Reading a helical epitope centred on E13: an antibody against an addiction module antidote protein

Let us begin with E13, a residue of the target. It is an acid on a helix, with V12 beside it and L17 one turn further along, so a binder that settles here has to satisfy a negative charge and cover greasy surface at the same time. The target is the addiction module antidote protein from Candidatus Erwinia dacicola, and the sequence may be one domain of it. Antidotes of this kind neutralize a partner toxin.

The changes in binding I describe are a computer model's predictions, and so are the structures; nobody has measured them.

The target chain reads: MTNKFNNQQEIVEYLNLQAESGYHRVLIAAIRTVVRDKGVDPVAREACMTIDEVGSTLSGKTEPSFSAILKITKALRLKLHFTIA

Around E13, the site takes in helix residues from Q9 to S21, plus V26 and A29, and loop residues including M1, N3 to N7, G22, Y23 and A85. The binder is an antibody Fv, numbered straight along each chain as shown, not by an antibody scheme.

The starting heavy and light chains read: VH: QVQLVQSGAEVKKPGSSVKVSCKASGGSFSNLAISWVRQAPGQGLEWMGWILAKYRKTNYAQKFQGRVIITADESSNTAYMELNSLKSEDTAVYYCAKLFFYQYEGSPEITFGALYIWGQGTMVTVSS VL: DIVLTQTPLSLPVSLGDQASISCRSSQSLVDSNGSNYLHWYLQKPGQSPKLLIYKASLQYSGVPDRFSGSGSGTDFTLKISRVEAEDLGVYFCSQTFQKGTITFGAGTKLELK

Predicted complex (target, then binder):
């Protein structure tokens, strides 16, 4: 209940805030939170992944493939963008 | 492990100035955006101002306008806060904190979020 | 210009109690997209403040699930479902709605009875 997103802008800001730590596990946990808010089933379907594949990718138990992360972020209607540090 | 490390404690006389440094280290930074907040002994938090180094933009709380100068050196990932014309009531712990901000593509508007990483604090004591 | 009023200023509790802290803003902090620019911090004794809750309800990294934020517009609440010793300290609300200006509430001291 503590992580309800009111709009897509809030999702973008939340993910970027969590990514500021530089720890990939923090960002993976943040993506998992967004996926749970959107529903794992529709996200998995849009990503062309099984529910188990999405869960495993975002579990924090293994190092996820970059390809899997990109599929999930695309399913969340997010675009990866780099800026100069 | 992103962290902000501040310069050491200072003892100053009334009428003098102090300059506190705040170095960001231990991680990947996209933008150097630092806010300064002070806390007098036993008191609450008081915002002083911030700098967005990428845009060379500052904003100061009205109370400190004209006495505070906040600067940044992007090459060293260090921000500075200089407070002039010190008085005894300026005795406080001075914190730097990383300010989250965001500007959407194609928009002139910058949104400001929270102070999400804080330095350890710098005690500045002003006494005769 | 925006004033944040926290209540209570002191909140005595026993370990295991539920705690609730209020922050009221003199002006609305919600934008046209429904986002609330109200944040919560905890300052434990002898430590720097730490971010707990971002934009009224979003937990920052590493914050225990027992902390939750709610509210919109002018009235906001921080709840602790079961107080632990490590939760003791001063809680501050803060706003970033007024373009580039940051203000803090006066703080709520959570302390043992």
């Amino acid at each position: 209940m503590t992580n309800k997103f009111n709009n897509q802008q809030e999702i973008v800001e939340y993910l970027n805030l969590q990514a500021e730590s530089g720890y990939h596990r923090v960002l993976i946990a943040a993506i998992r939170t967004v996926v749970r808010d959107k529903g794992v089933d529709p996200v998995a379907r849009e990503a062309c992944m099984t529910i188990d594949e999405v869960g495993s990718t975002l579990s924090g138990k293994t190092e996820p493939s970059f390809s899997a992360i990109l599929k999930i972020t695309k399913a969340l209607r997010l675009k990866l963008h780099f800026t100069i540090a | 492990q992103v962290q902000l490390v501040q310069s050491g404690a200072e003892v100053k006389k009334p009428g003098s100035s102090v300059k506190v440094s705040c170095k960001a280290s231990g991680g990947s930074f996209s933008n150097l955006a630092i806010s300064w907040v002070r806390q007098a002994p036993g008191q609450g938090l008081e915002w002083m101002g911030w700098i967005l180094a990428k845009y060379r933009k500052t904003n100061y709380a009205q109370k400190f306008q004209g006495r505070v100068i906040i600067t940044a050196d992007e090459s060293s990932n260090t921000a500075y806060m200089e407070l002039n014309s010190l008085k005894s009531e300026d005795t406080a712990v001075y914190y730097c904190a990383k300010l989250f901000f965001y500007q959407y593509e194609g928009s002139p508007e910058i949104t400001f979020g929270a102070l999400y990483i804080w330095g350890q604090g710098t005690m500045v004591t002003v006494s005769s | 210009d925006i004033v944040l009023t926290q209540t209570p200023l002191s909140l005595p509790v026993s370990l295991g109690d539920q705690a609730s802290i209020s922050c009221r803003s003199s002006q609305s902090l919600v934008d046209s997209n429904g986002s609330n620019y109200l944040h919560w911090y905890l300052q434990k004794p002898g430590q720097s403040p730490k971010l707990l809750i971002y934009k009224a309800s979003l937990q920052y990294s590493g914050v225990p699930d027992r902390f939750s934020g709610s509210g919109s517009g002018t009235d906001f609440t921080l709840k602790i479902s079961r107080v632990e010793a490590e939760d003791l300290g001063v809680y501050f609300c803060s706003q970033t709605f007024q373009k580039g200006t940051i203000t803090f509430g006066a703080g709520t001291k959570l302390e043992l009875k």

In the starting model, light K55 forms a salt bridge with the target's E13, and light Y54 hydrogen-bonds to it. Heavy F100 packs against E13, N16, L17 and E20. Light L58 sits among N3, F5, E10 and Y14. This is our first incumbent, and each design is judged against the incumbent of its moment.

The first design carries two mutations, heavy S28G in CDR-H1 and light Y60L in CDR-L2. The modelled interface improves, and the design becomes the incumbent. Heavy S28 only grazes E20, and G28 has no lasting contact. Light Y60 packs on L17, while L60 just brushes L17 and Q18. Nearby, light S61 gains a hydrogen bond to Q18, though heavy K98 loses its salt bridge with E20. Perhaps leucine suits this greasy spot with less bulk than tyrosine, but the two mutations come together and cannot be separated.

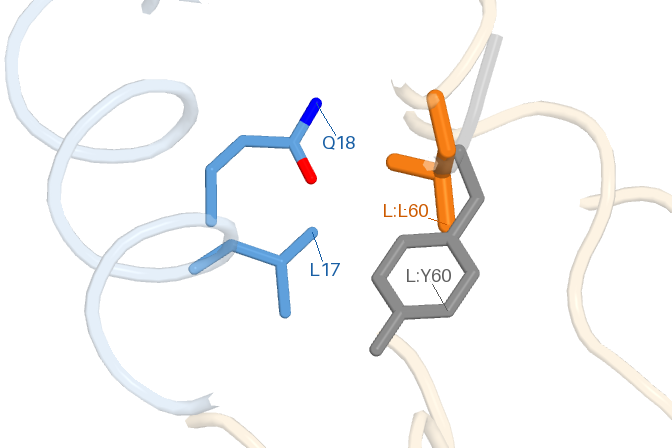
Close-up of light Y60L, old side chain gray and new one orange, with the target's L17 and Q18 in blue. In every panel, a dashed line is a polar contact in that particular model; some don't hold up in repeat predictions, and the text doesn't count them.

Next door in CDR-L2 comes light Q59L, on its own. It is predicted to be harmless, no better and no worse, so the incumbent stays. Q59 holds N3 and Y14 through backbone hydrogen bonds, and L59 keeps both. The likely reason is simple: the backbone does the work here, and it is still there when the side chain changes.

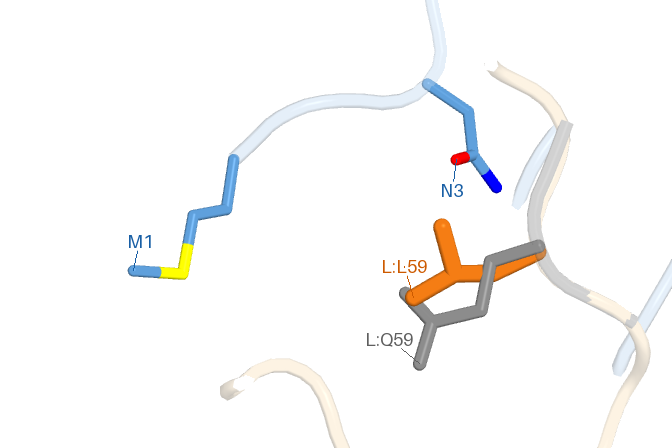
Close-up of light Q59L with the target's M1 and N3.

Now to CDR-H3, with heavy F100Y, T111G and Y116F in one design. The modelled interface deteriorates badly, and the incumbent stays. F100 packs on E13, N16 and L17; Y100 keeps only N16, adding a hydrogen bond to it. G111 loses a slight touch on E13, and F116 still packs on L17 and E20 but gives up its hydrogen bond to E20. A regained salt bridge from heavy K98 to E20 does not rescue the design. One inference is that a polar hydroxyl sits poorly where a plain ring had covered L17, though the trio cannot be untangled.

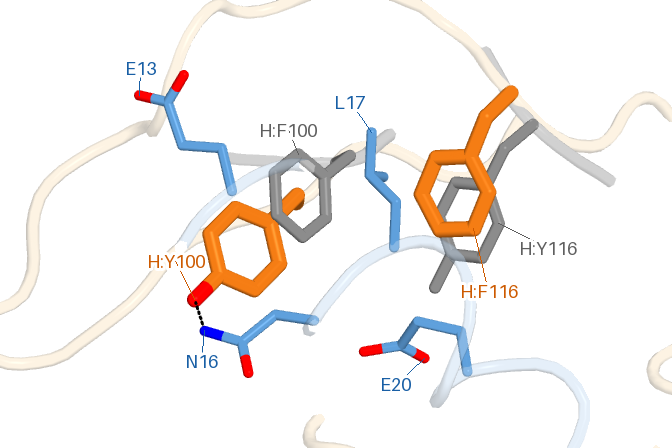
Close-up of heavy F100Y and heavy Y116F with the target's E13, N16, L17 and E20.

Heavy S30K, in CDR-H1, puts a long, positively charged side chain at the edge of the site. The mutation is predicted to be harmless, and the incumbent is kept. S30 just reaches A85; K30 packs on it. No salt bridge to E20 appears, so the new charge probably has no firm partner and adds little.

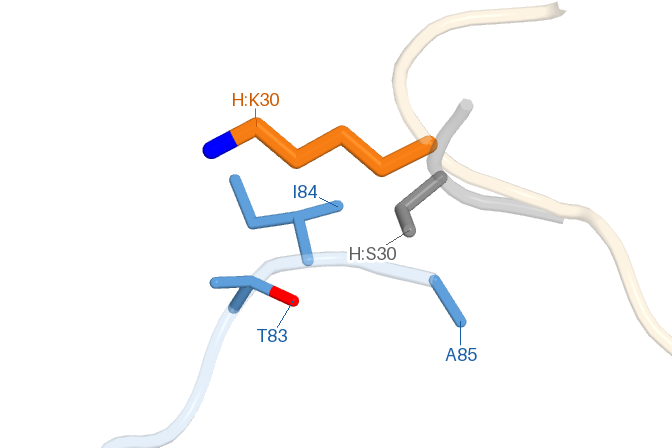
Close-up of heavy S30K with the target's T83, I84 and A85.

Two CDR-H3 mutations follow, heavy Q103A and heavy Y116S. Together they leave the modelled interface level with the incumbent, which stays. Position 103 has no steady contact before or after. Y116 packs on L17 and E20 and hydrogen-bonds to E20; S116 keeps the hydrogen bond alone. Heavy K98 regains its salt bridge with E20, and light L51 now packs on L17. These gains may make up for the lost ring.

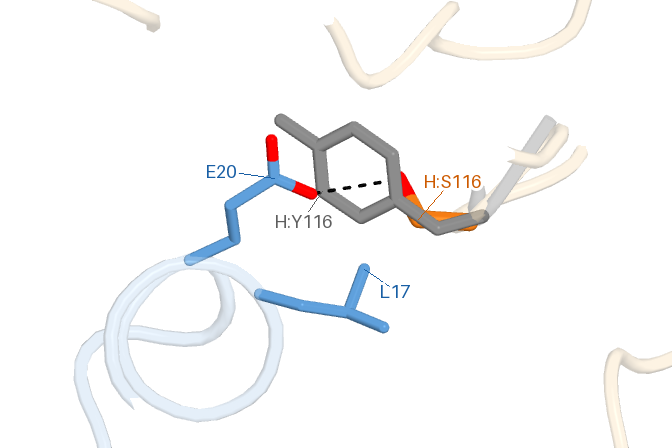
Close-up of heavy Y116S with the target's L17 and E20.

Back in CDR-L2, light S57T swaps one small hydroxyl side chain for another. It is predicted to be harmless, and the incumbent stands. Both residues lightly touch N3 and K4. With size and polarity so alike, little change is what we might expect.

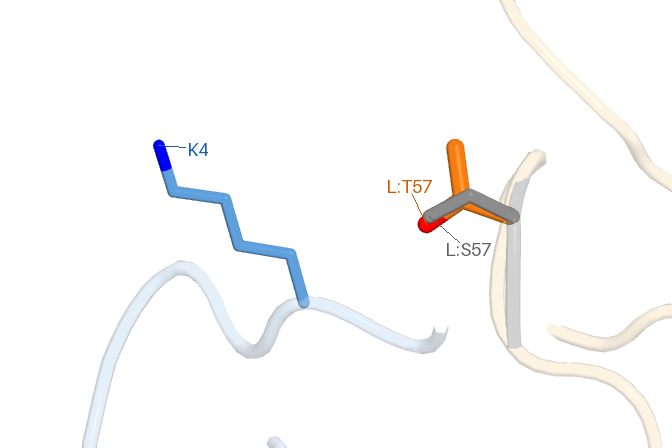
Close-up of light S57T with the target's K4.

The next design changes three positions on the same loop: light L58R, Q59S and S61T. The modelled interface deteriorates badly, and the incumbent stays. L58 had packed among N3, F5, E10 and Y14, but the model no longer settles on a placement for this antibody, so the new contacts can't be read. A plausible inference is that a bulky, charged arginine fits poorly where a compact, greasy leucine lay. The other two mutations share the result, so this remains a suspicion.

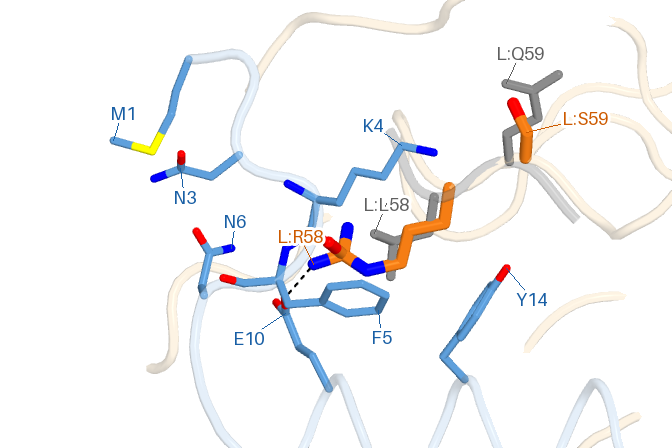
Close-up of light L58R and light Q59S with the target's M1, N3, K4, F5, N6, E10 and Y14.

Arginine returns in a design with heavy F100L, light L58R and light Q59R. This too is predicted to be strongly harmful, and the incumbent is unchanged. Again there is no trustworthy placement to inspect. What is at stake is F100's packing on E13, N16 and L17, and L58's packing beside F5 and Y14. Two new positive charges on the light chain could well disturb that greasy contact, but F100L changes the other side of the interface at the same time.

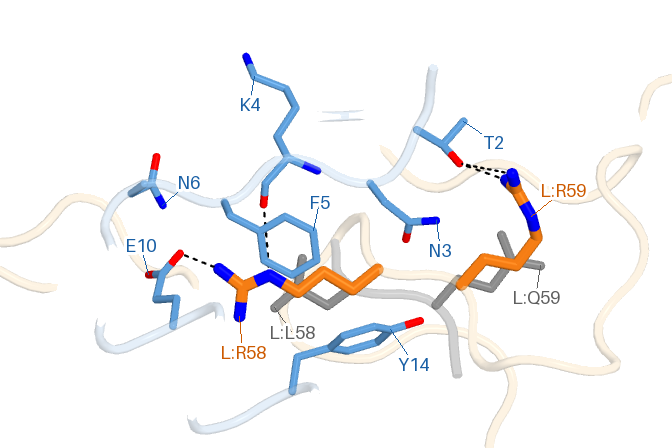
Close-up of light L58R and light Q59R with the target's T2, N3, K4, F5, N6, E10 and Y14.

Here is another triple: heavy Y102E, light S57E and light L58Y. The modelled interface is much worse, and the incumbent holds its place. In the incumbent, heavy Y102 packs on Q9, V12 and E13. The variant has no dependable pose, so its contacts stay unknown. Placing E102 near the target's E13 would bring two negative charges together, which may hurt, but nothing here separates that from the other two mutations.

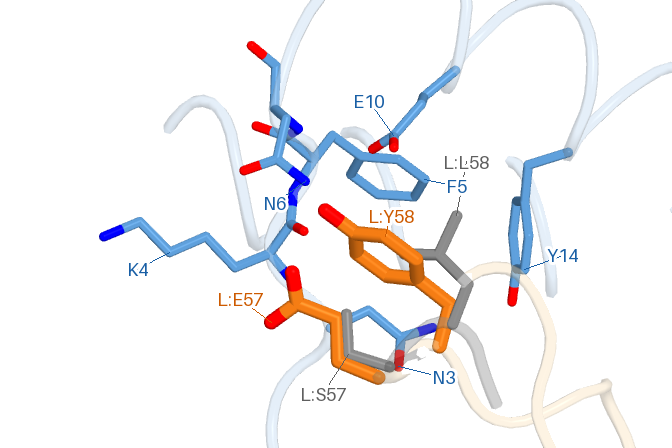
Close-up of light L58Y and light S57E, laid onto the earlier design's pose, with the target's N3, K4, F5, N6, E10 and Y14.

Light L58Y is now tried alone, which isolates it. It is predicted to be strongly harmful, and the incumbent stays. The surprise is in the contacts: Y58 keeps every one that L58 had and adds K4, with hydrogen bonds to the K4 backbone and to E10. Meanwhile light N33 and S35, in CDR-L1, lose their hydrogen bonds to N7. Perhaps the larger ring crowds its surroundings. The contact list alone would not have predicted so large a drop.

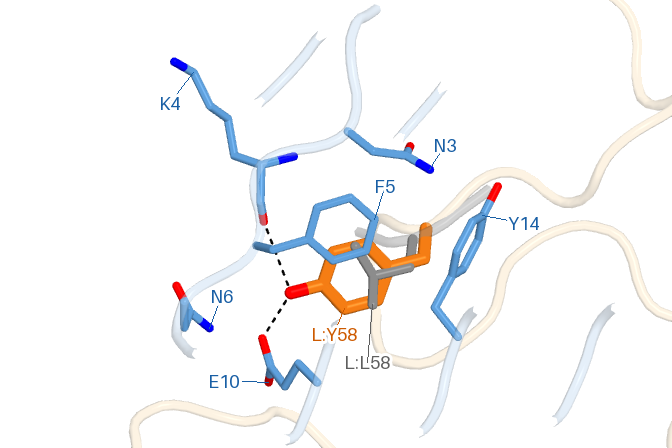
Close-up of light L58Y with the target's N3, K4, F5, N6, E10 and Y14.

The following design combines heavy I117H in CDR-H3 with light K55R and light Q59V in CDR-L2. The modelled interface improves, and this becomes the new incumbent. R55 keeps the salt bridge with E13, and V59 keeps the backbone hydrogen bonds to N3 and Y14. Position 117 touches nothing steadily before or after, and heavy Y102 loses its packing on E13. The contacts don't explain the gain. We can say only that the essential positive charge opposite E13 is preserved, and that no one mutation can claim the credit.

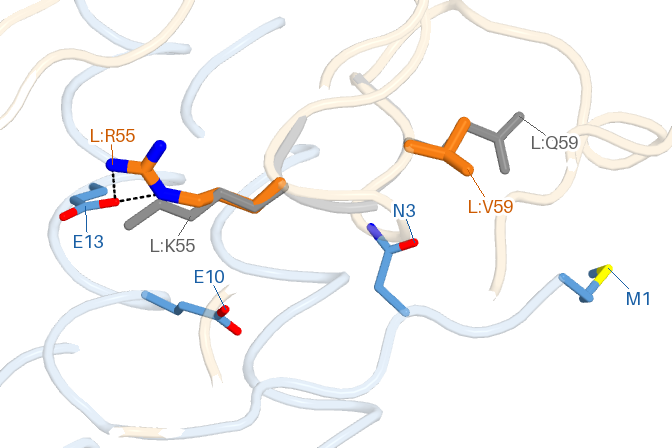
Close-up of light Q59V and light K55R with the target's M1, N3, E10 and E13.

Heavy G27K, heavy F100V and light N33H come next. The design is predicted to be harmful, and the incumbent stays. F100 packs on E13, N16 and L17, whereas V100 reaches only L17. K27 still brushes E20, and H33 keeps its backbone hydrogen bond to N7. Elsewhere, heavy Y116 loses its contacts with E20. Valine is smaller than phenylalanine and probably covers too little of the helix, though it shares the blame with two other mutations.

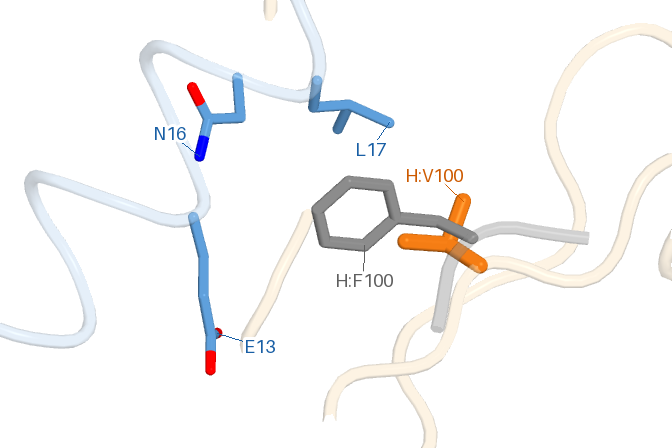
Close-up of heavy F100V with the target's E13, N16 and L17.

Heavy Y116I is paired with light S61T. The pair is predicted to be harmless, and the incumbent remains. I116 keeps the packing on L17 but loses E20, while heavy F100 now packs on E20. T61 keeps the hydrogen bond to Q18 and adds packing on V26 and A29. Gains and losses may simply balance.

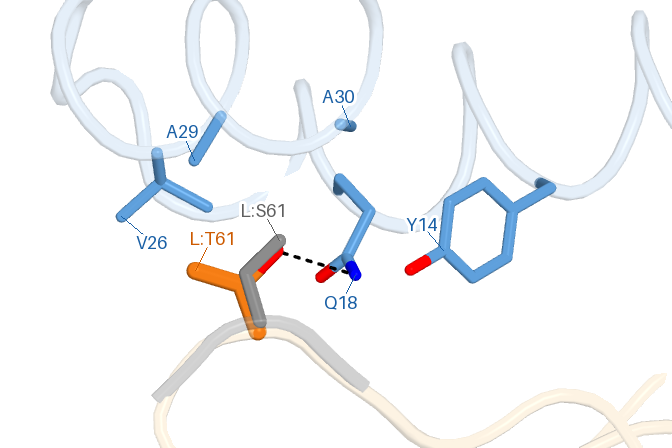
Close-up of light S61T with the target's Y14, Q18, V26, A29 and A30.

Heavy Y116T has the position to itself. It makes no real difference to the modelled interface, so the incumbent stays. T116 still packs on L17 and still hydrogen-bonds to E20; it loses only the packing on E20, which F100 picks up. Threonine has both a hydroxyl and a methyl group, which may be enough here.

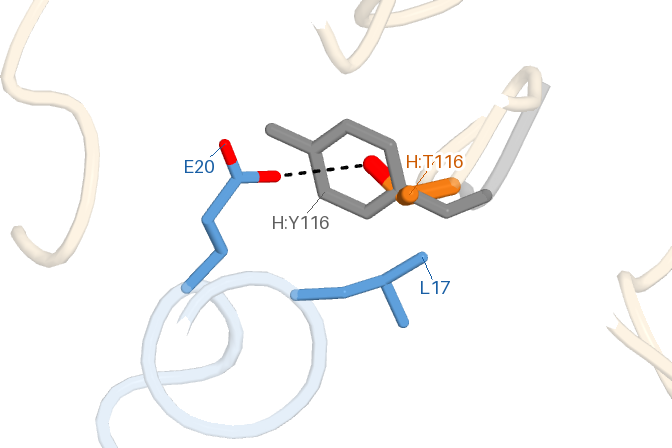
Close-up of heavy Y116T with the target's L17 and E20.

Heavy S30D sets an acid near the target's own acid, E20. Even so, it is predicted to be harmless, and the incumbent stays. S30 had only grazed E20 and A85, and D30 now lies close to a like charge. The repulsion is probably weak at this loosely held edge.

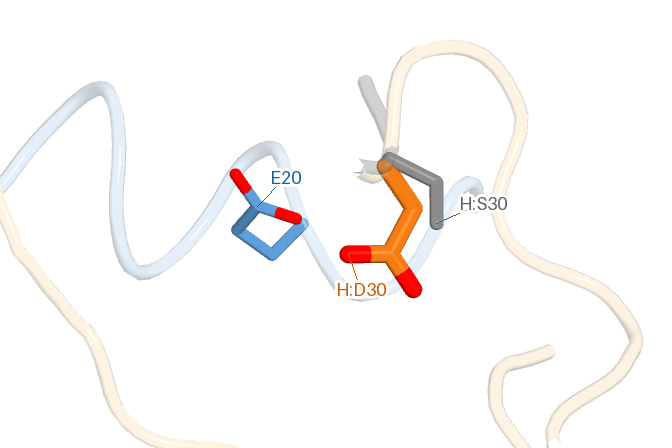
Close-up of heavy S30D with the target's E20.

Light S61H, a single mutation in CDR-L2, comes next. The modelled interface improves, and H61 joins the new incumbent. S61 hydrogen-bonds to Q18; H61 gives that up and packs on V26. A broad aromatic ring may cover this greasy patch better than a small serine. That can't be the whole story, because T61 also touched V26 without a gain, albeit alongside another mutation.

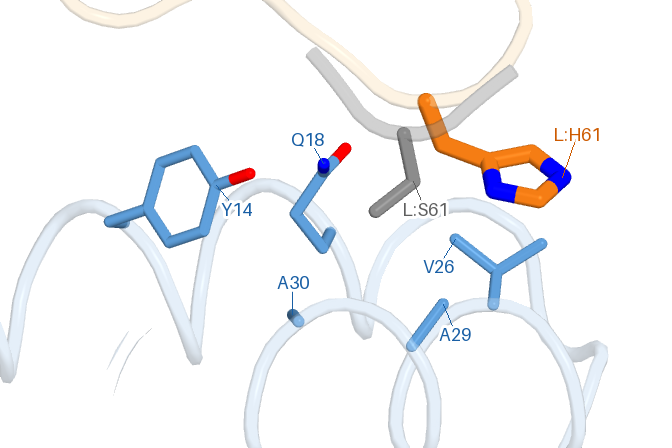
Close-up of light S61H with the target's Y14, Q18, V26, A29 and A30.

Another triple brings heavy G28F, heavy F100S and light V59L. Overall it is predicted to be harmless, and the incumbent stays. S100 barely reaches L17, a heavy loss of packing. F28 keeps a backbone hydrogen bond with E20 and packs on G22, while heavy K98 regains its salt bridge with E20. L59 keeps its backbone bonds but loses the packing on M1. The new contacts near E20 may offset the loss at position 100, though the mixture hides each effect.

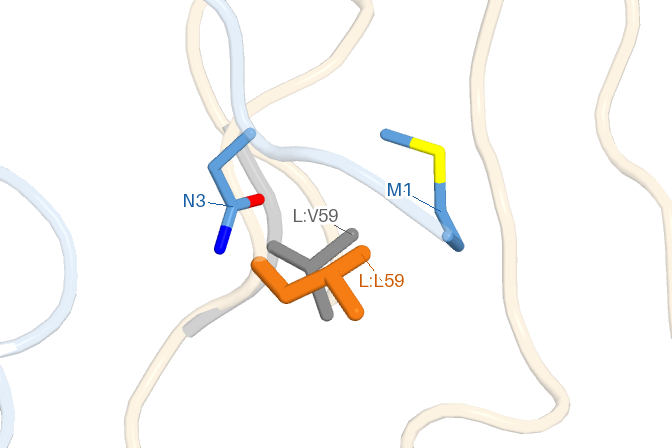
Close-up of light V59L with the target's M1 and N3.

Light L60F restores an aromatic ring to a position that began as tyrosine. The modelled interface deteriorates badly, and the incumbent stays. L60 lightly touches Y14, L17 and Q18; F60 packs on L17. Yet across the interface, heavy Q1 loses its packing on Y23, and heavy G28 and S30 lose their hydrogen bonds with E20. The ring may be too bulky here, pushing the heavy chain out of register.

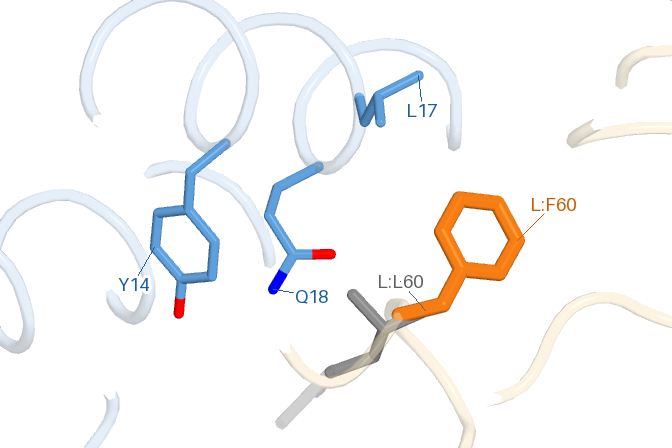
Close-up of light L60F with the target's Y14, L17 and Q18.

The series ends there, so the best design is the one with light S61H. It carries heavy S28G and I117H, and light K55R, Q59V, Y60L and S61H. Its modelled interface is far better than the starting one, and the model is confident of the placement.

The final heavy and light chains read: VH: QVQLVQSGAEVKKPGSSVKVSCKASGGGFSNLAISWVRQAPGQGLEWMGWILAKYRKTNYAQKFQGRVIITADESSNTAYMELNSLKSEDTAVYYCAKLFFYQYEGSPEITFGALYHWGQGTMVTVSS VL: DIVLTQTPLSLPVSLGDQASISCRSSQSLVDSNGSNYLHWYLQKPGQSPKLLIYRASLVLHGVPDRFSGSGSGTDFTLKISRVEAEDLGVYFCSQTFQKGTITFGAGTKLELK

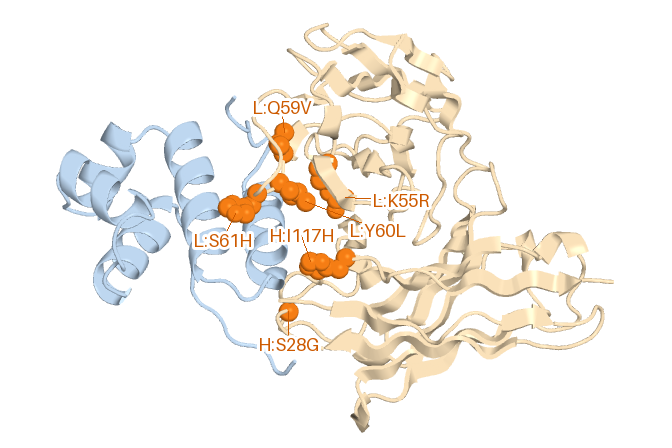
The whole final complex, with the target in pale blue, the binder in pale orange, and the side chains that differ from the start as orange spheres.

What does this target want from a binder? The predictions favor a positive charge at light 55, facing E13; lysine and arginine both make the salt bridge. They favor leucine at light 58, among N3, F5, E10 and Y14. Tyrosine there is predicted to be strongly harmful even alone, and arginine appears only in designs that fail badly. At light 60 they favor leucine over phenylalanine, and at light 61 histidine over serine.

Light 59 works through its backbone, so leucine is tolerated and valine sits in the best design. Heavy 116 is forgiving: threonine alone is harmless, as are serine and isoleucine in company. Heavy 30 accepts lysine or aspartate.

Heavy 100 needs more caution. Phenylalanine covers E13, N16, L17 and E20, and most designs that replace it are predicted to be worse, but serine holds level in a mixed design, and no variant tests the position alone. Keeping phenylalanine is the safer choice. An acid at heavy 102, near E13, is also best avoided, though that evidence is tangled too.

The broader lesson is to match the charge at E13, keep the greasy contacts compact, and remember that more contacts do not always mean a better predicted interface.